User: My target is the cytotoxic translational repressor of a toxin-antitoxin stability system from Cyanophyceae, or possibly one domain of it.

Target sequence: MLAVNREVRYAKSFLIDLKNLEPAAYQRVYNFVFIEFADKSPLHCLPELRQLDSDGIFHRFTLDNYLIGIEIRGQIVKFLRVVPMPDV

Starting minibinder, 63 residues: DSSEIIFKFYFNFYREKGFTNQELLKLIKKQVKKLEKMGFPKEIIKGARRHVKIKAKELGVKV

Predicted complex (target, then binder):
């Protein structure tokens, strides 16, 4: 069963985080989130998706050198934050 | 809490890599300083540091 008609939302914190990224990273994350994902992407195609809570509401995924947080409630996906992947 | 989410991102990431509790909390502290230098809002930085301290106390480690 594909989740074709998901509603995508964006937290103010996510938009603020975007402004703190260097220009190339801003462009890459923006294109992925607002164009590629919002168009048709199913959730299971998100790179390295990890569940953060026991209820399966909060998740993180990896895009290049960034961790992106999302909240999933039914058919609503809300982008919460984007931060640099930490050094190992 | 928005700062809690950032803490959880890094905690989850480092735990997945197999670091000890003391190692990962020290690394998160260092990463939060990097976020501060990048210009993240000071309320977020303060909150993330608070969560590091709370977790360190829960786990009985120094950071």
């Amino acid at each position: 069963m594909l989740a074709v008609n998901r509603e995508v939302r964006y937290a103010k914190s996510f938009l603020i985080d975007l402004k703190n990224l260097e220009p190339a990273a801003y462009q890459r994350v923006y294109n992925f989130v607002f164009i590629e994902f919002a168009d048709k992407s199913p959730l299971h195609c998100l790179p390295e998706l990890r569940q953060l809570d026991s209820d399966g509401i909060f998740h993180r995924f990896t895009l290049d050198n960034y961790l992106i947080g999302i909240e999933i409630r039914g058919q609503i996906v809300k982008f919460l934050r984007v931060v640099p992947m930490p050094d190992v | 809490d928005s700062s809690e989410i950032i803490f959880k991102f890094y905690f989850n990431f480092y735990r997945e890599k197999g670091f000890t509790n003391q190692e990962l909390l020290k690394l998160i502290k260092k990463q939060v300083k990097k976020l501060e230098k990048m210009g993240f809002p000071k309320e977020i930085i303060k909150g993330a540091r608070r969560h590091v301290k709370i977790k360190a106390k829960e786990l009985g480690v120094k950071v």

What does the site look like?

Model: It combines a largely nonpolar strand surface around the target's Leu67 and Val83 with a loop from Met85 to Val88. The target's Arg50, Arg60 and Arg81 supply positive charge, and a helix carrying Asp17 borders the site. All structures, and all judgments of how a change affects binding, are computed rather than measured.

User: What happens with aspartate in place of the binder's Phe40?

Model: Computed binding goes down. This loop phenylalanine rests against the target's Asp17, Asn20 and Val83. Aspartate forms a salt bridge with target Arg81, but gives up that packing and brings negative charge near Asp17, while binder Ser2 loses its hydrogen bond to Arg81. These costs probably outweigh the bridge.

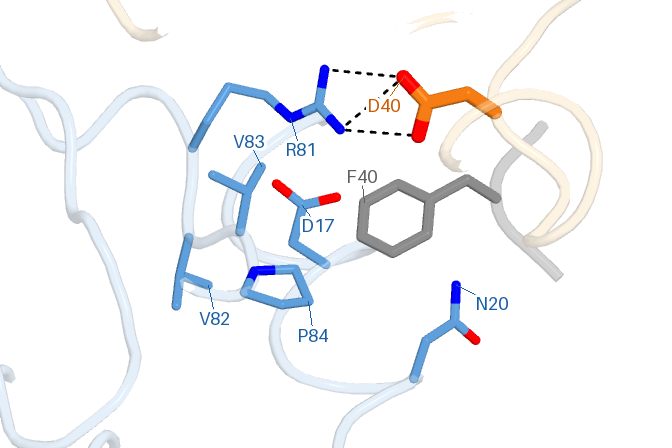
Aspartate (orange) in place of Phe40 (gray), with target residues including Asp17, Asn20, Arg81 and Val83 in blue. Dashes in these pictures mark polar contacts in a single prediction; some don't hold up in repeat predictions, and the text doesn't count them.

User: And asparagine in place of Tyr14?

Model: The predicted effect is strongly negative. From the binder's first helix, tyrosine lies against the target's Pro86 and Asp87 and hydrogen-bonds to the Asp87 backbone. The shorter, polar asparagine only grazes Pro86, which likely leaves this target loop poorly covered.

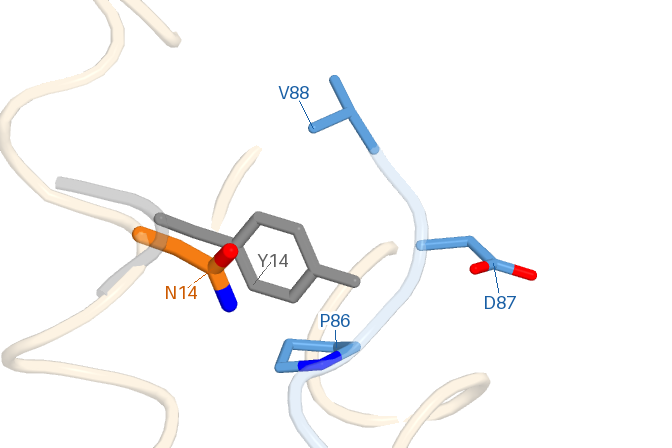
Asparagine in place of Tyr14, with the target's Pro86, Asp87 and Val88.

User: What about arginine in place of Glu16?

Model: That is expected to reduce affinity. This first-helix glutamate makes salt bridges with the target's Arg50 and Arg60. Arginine still touches Arg50, but puts positive charge beside both, presumably turning attraction into repulsion.

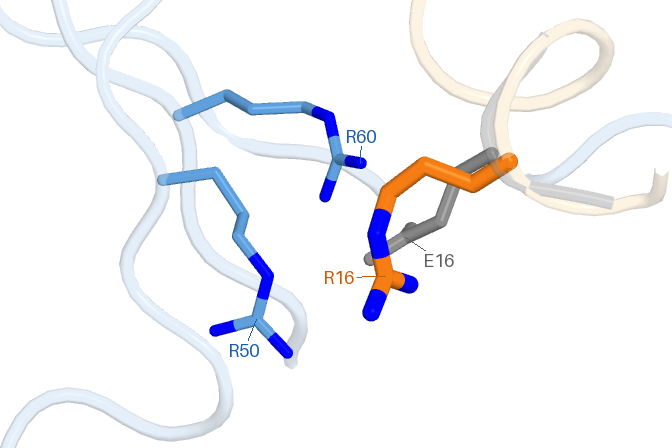
Arginine in place of Glu16, with the target's Arg50 and Arg60.

User: How does leucine in place of Tyr10 fare?

Model: Computed binding drops. Tyr10, also in the first helix, spans the target's Leu67, Val83 and Pro86 and hydrogen-bonds to the Pro84 backbone. Leucine keeps only the Pro86 contact. The ring's reach and the hydrogen bond may both matter, though this variant cannot separate them.

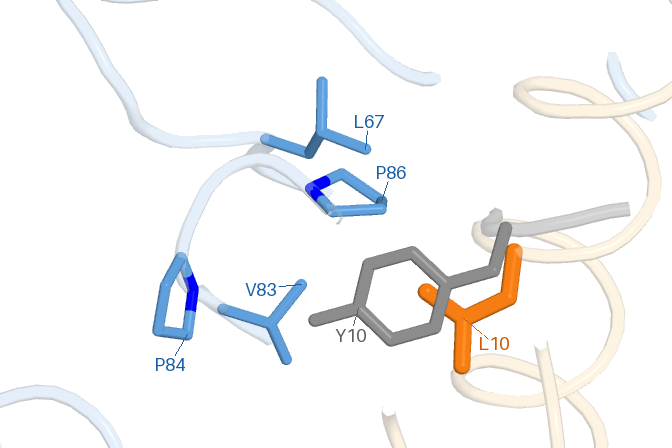
Leucine in place of Tyr10, with the target's Leu67, Val83, Pro84 and Pro86.

User: What does phenylalanine in place of Gln31 do?

Model: The predicted effect is about neutral, so the starting sequence remains the best design so far. Glutamine, in the second helix, touches target Pro86, whereas the ring lies along the whole stretch from Pro84 to Asp87. Binder Phe40 also shifts from target Val83 to Pro84. Broader contact brings no evident benefit here.

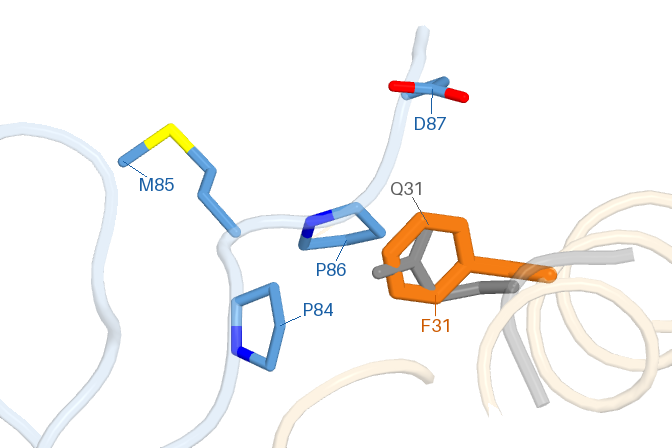
Phenylalanine in place of Gln31, with the target's Pro84 through Asp87.

User: And proline in place of Gln31?

Model: Computed binding falls sharply. The variant cannot be placed reliably on the target, so what becomes of the contact with target Pro86 is unknown. Proline lacks the backbone hydrogen used in helical bonding and may disrupt the second helix.

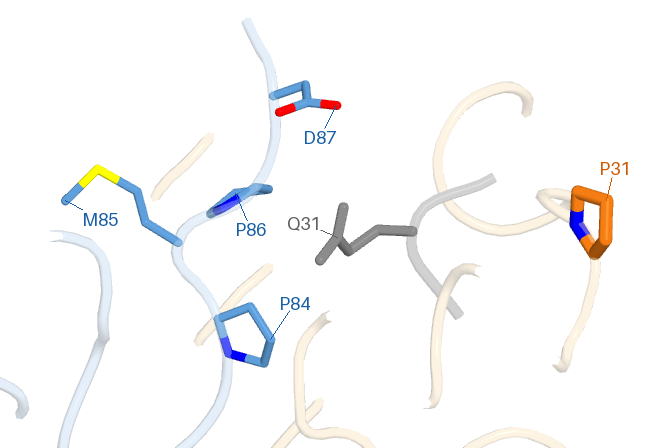
Proline in place of Gln31, laid onto the earlier design's pose beside the target's Pro84 through Asp87.

User: What about aspartate in place of Ile44?

Model: Computed binding goes up, making this the best design so far, and Asp44 is carried forward. Isoleucine, in the third helix, hardly reaches target Arg81, while aspartate forms a salt bridge with it. Binder Ile5 also gains contact with target Leu80. As at position 40, the new charge sits near target Asp17, but here little packing is sacrificed, which may explain the difference.

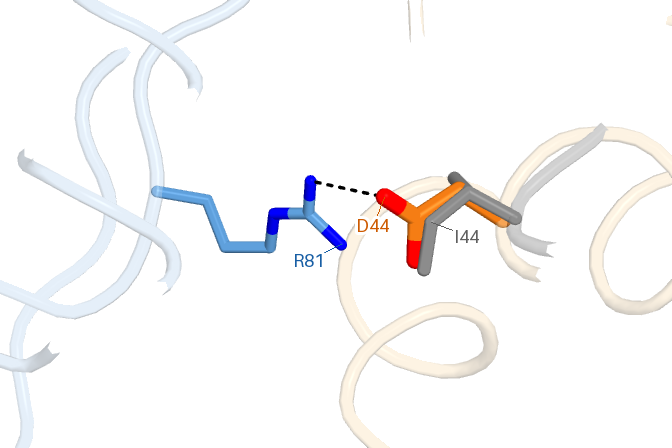
Aspartate in place of Ile44, with the target's Arg81.

User: On that design, what does leucine in place of Tyr14 do?

Model: It is expected to enhance affinity, and Leu14 is kept. Leucine loses the hydrogen bond to the target's Asp87 backbone, but holds on to Pro86 and reaches Val88. Binder Leu27 also meets Val88 as binder Phe13 leaves it, and binder Gln31 hydrogen-bonds to the target's Pro84 backbone. Together with the asparagine result, this suggests that nonpolar coverage matters most at position 14.

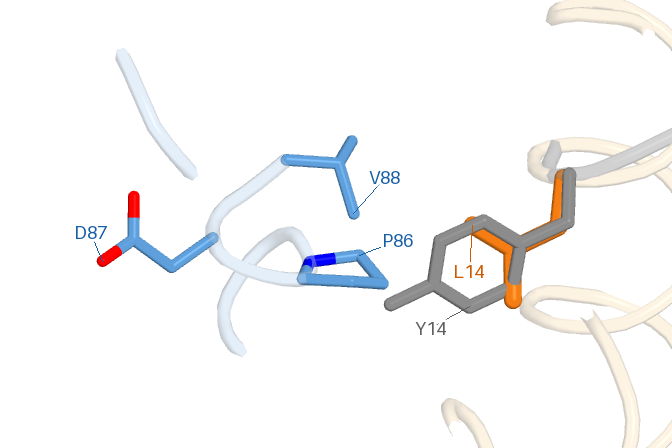
Leucine in place of Tyr14, with the target's Pro86, Asp87 and Val88.

User: How about histidine in place of Gly39?

Model: Computed binding stays about level, and glycine remains. Either residue in this binder loop only brushes target Asn20, so the added side chain seems to find little to engage.

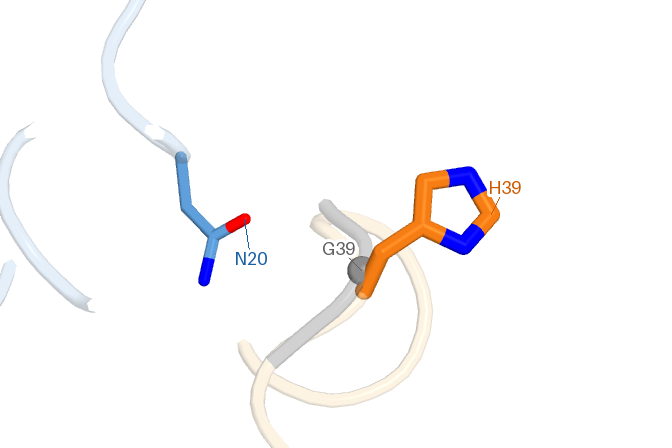
Histidine in place of Gly39, with the target's Asn20.

User: And lysine in place of Leu14?

Model: This is expected to reduce affinity greatly. Leucine sits against the target's Pro86 and Val88, whereas lysine makes no lasting contact with the target. Its charged tip probably prefers water to this nonpolar patch, consistent with the poor showing of polar asparagine.

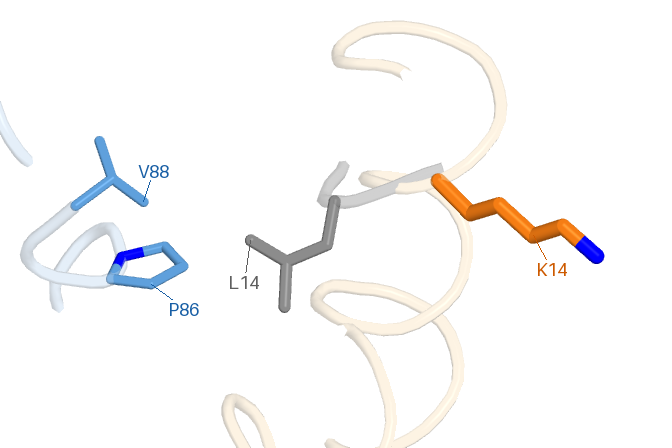
Lysine in place of Leu14, with the target's Pro86 and Val88.

User: What happens with leucine in place of Phe13?

Model: Predicted affinity is essentially unchanged, and phenylalanine stays. From the first helix, both side chains contact the target's Arg60, Leu67, Met85 and Pro86. A sizeable hydrophobic group appears sufficient, aromatic or not.

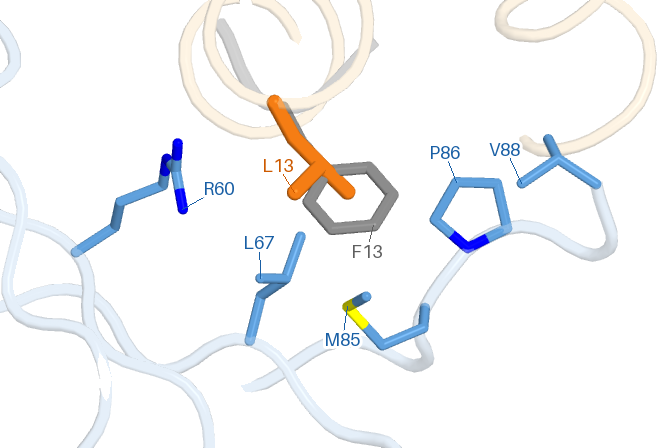
Leucine in place of Phe13, with the target's Arg60, Leu67, Met85, Pro86 and Val88.

User: What about tryptophan in place of Ile6?

Model: The predicted effect is negative. In the best design so far, this first-helix isoleucine leans on target Arg81. Tryptophan also reaches target Val83, but binder Phe40 loses its own contact there. The bulky ring may be displacing a useful neighbour.

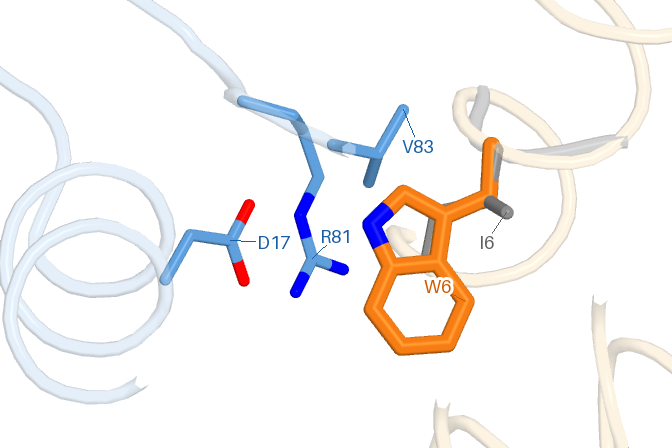
Tryptophan in place of Ile6, with the target's Asp17, Arg81 and Val83.

User: And tyrosine in place of Pro41?

Model: Computed binding holds roughly steady, so proline stays. Both residues touch target Ile16 from the binder's loop, and the larger ring finds no new partner.

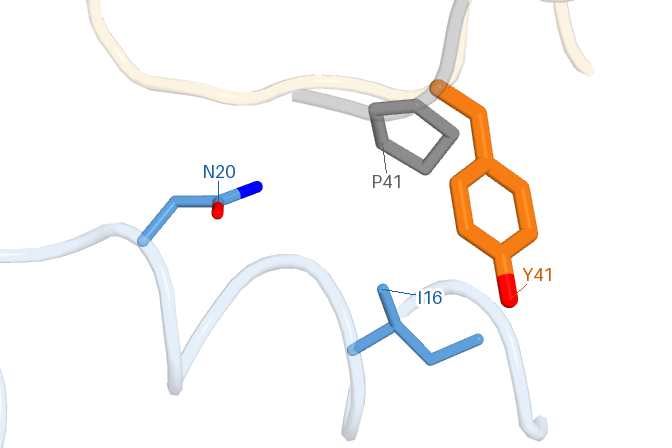
Tyrosine in place of Pro41, with the target's Ile16 and Asn20.

User: How does methionine in place of Phe9 fare?

Model: The predicted effect is positive, and Met9 joins the best design so far. This first-helix phenylalanine contacts the target's Leu52, Arg60, Ile68, Gly69 and Arg81. Methionine gives up Leu52 and Arg81 but adds Leu67, while binder Asn12 gains a hydrogen bond to the target's Gln51 backbone. A flexible chain may fit the strand surface better, though the contacts alone do not settle why.

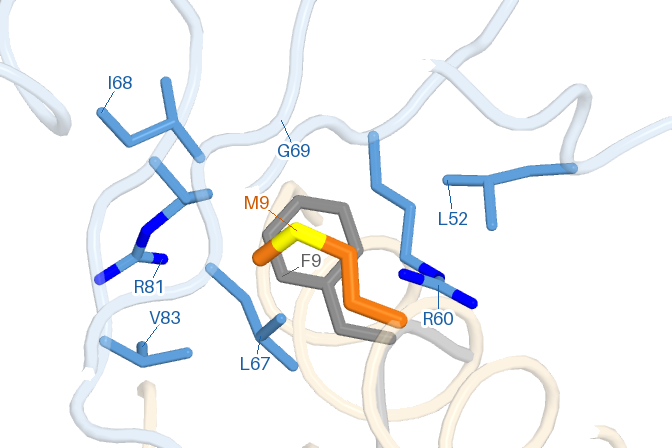
Methionine in place of Phe9, with target residues including Leu52, Arg60, Leu67, Ile68 and Gly69.

User: What does alanine in place of Gln31 do?

Model: It is expected to leave affinity about the same, and glutamine is retained. Alanine still touches target Pro86, but the hydrogen bond to the Pro84 backbone disappears, as does binder Leu27's contact with target Val88. Neither seems essential.

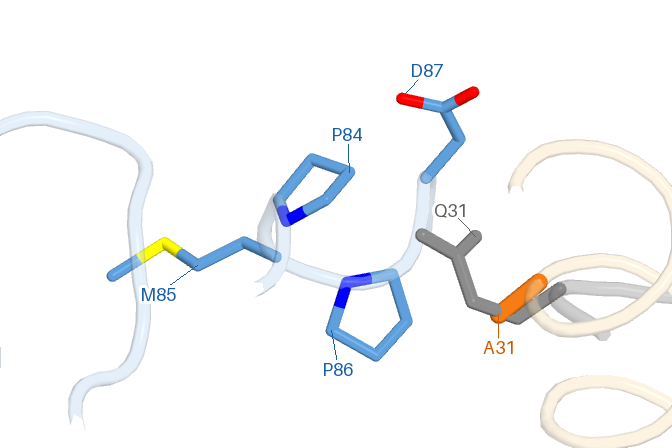
Alanine in place of Gln31, with the target's Pro84 through Asp87.

User: And aspartate in place of Ser2?

Model: The predicted effect is roughly neutral, so serine stays. At the start of the first helix, serine hydrogen-bonds to target Arg81. Aspartate does so through its backbone and forms no salt bridge, which may be why the charge adds little.

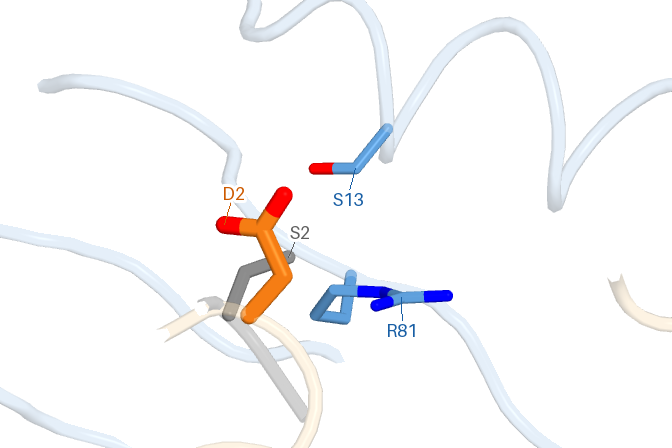
Aspartate in place of Ser2, with the target's Ser13 and Arg81.

User: Which design is best overall?

Model: The one with methionine in place of Phe9, leucine in place of Tyr14 and aspartate in place of Ile44. Its computed binding is far above that of the start, and its interface is predicted with confidence.

Final sequence: DSSEIIFKMYFNFLREKGFTNQELLKLIKKQVKKLEKMGFPKEDIKGARRHVKIKAKELGVKV

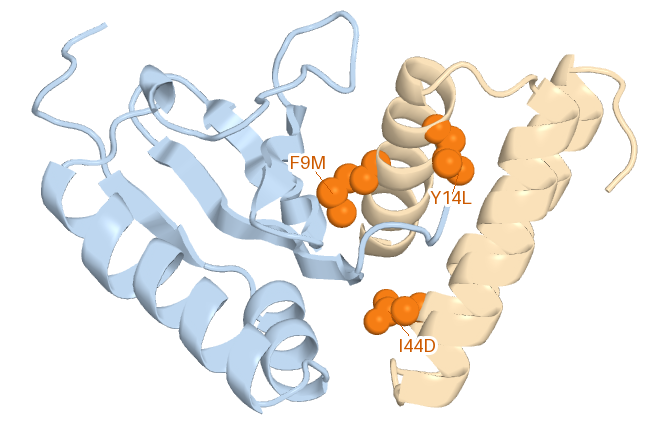
The final complex, with the target pale blue, the binder pale orange and side chains that differ from the start as orange spheres.

User: So what does this target want from a binder?

Model: The predictions favor a first helix that lays hydrophobic side chains across the target's strands and the adjoining loop. That means flexible methionine at binder position 9, tyrosine at 10 to pack and reach the target's Pro84 backbone, phenylalanine or leucine at 13, and leucine at 14 against target Pro86. They also favor phenylalanine at 40 beside target Val83, and acidic residues facing the target's arginines: Glu16 toward Arg50 and Arg60, and Asp44 toward Arg81.

Binder positions 2, 31, 39 and 41 look more tolerant. The predictions argue against small polar or charged residues at 14, positive charge at 16, proline at 31, tryptophan at 6, shortening Tyr10 to leucine, and trading Phe40's packing for a salt bridge.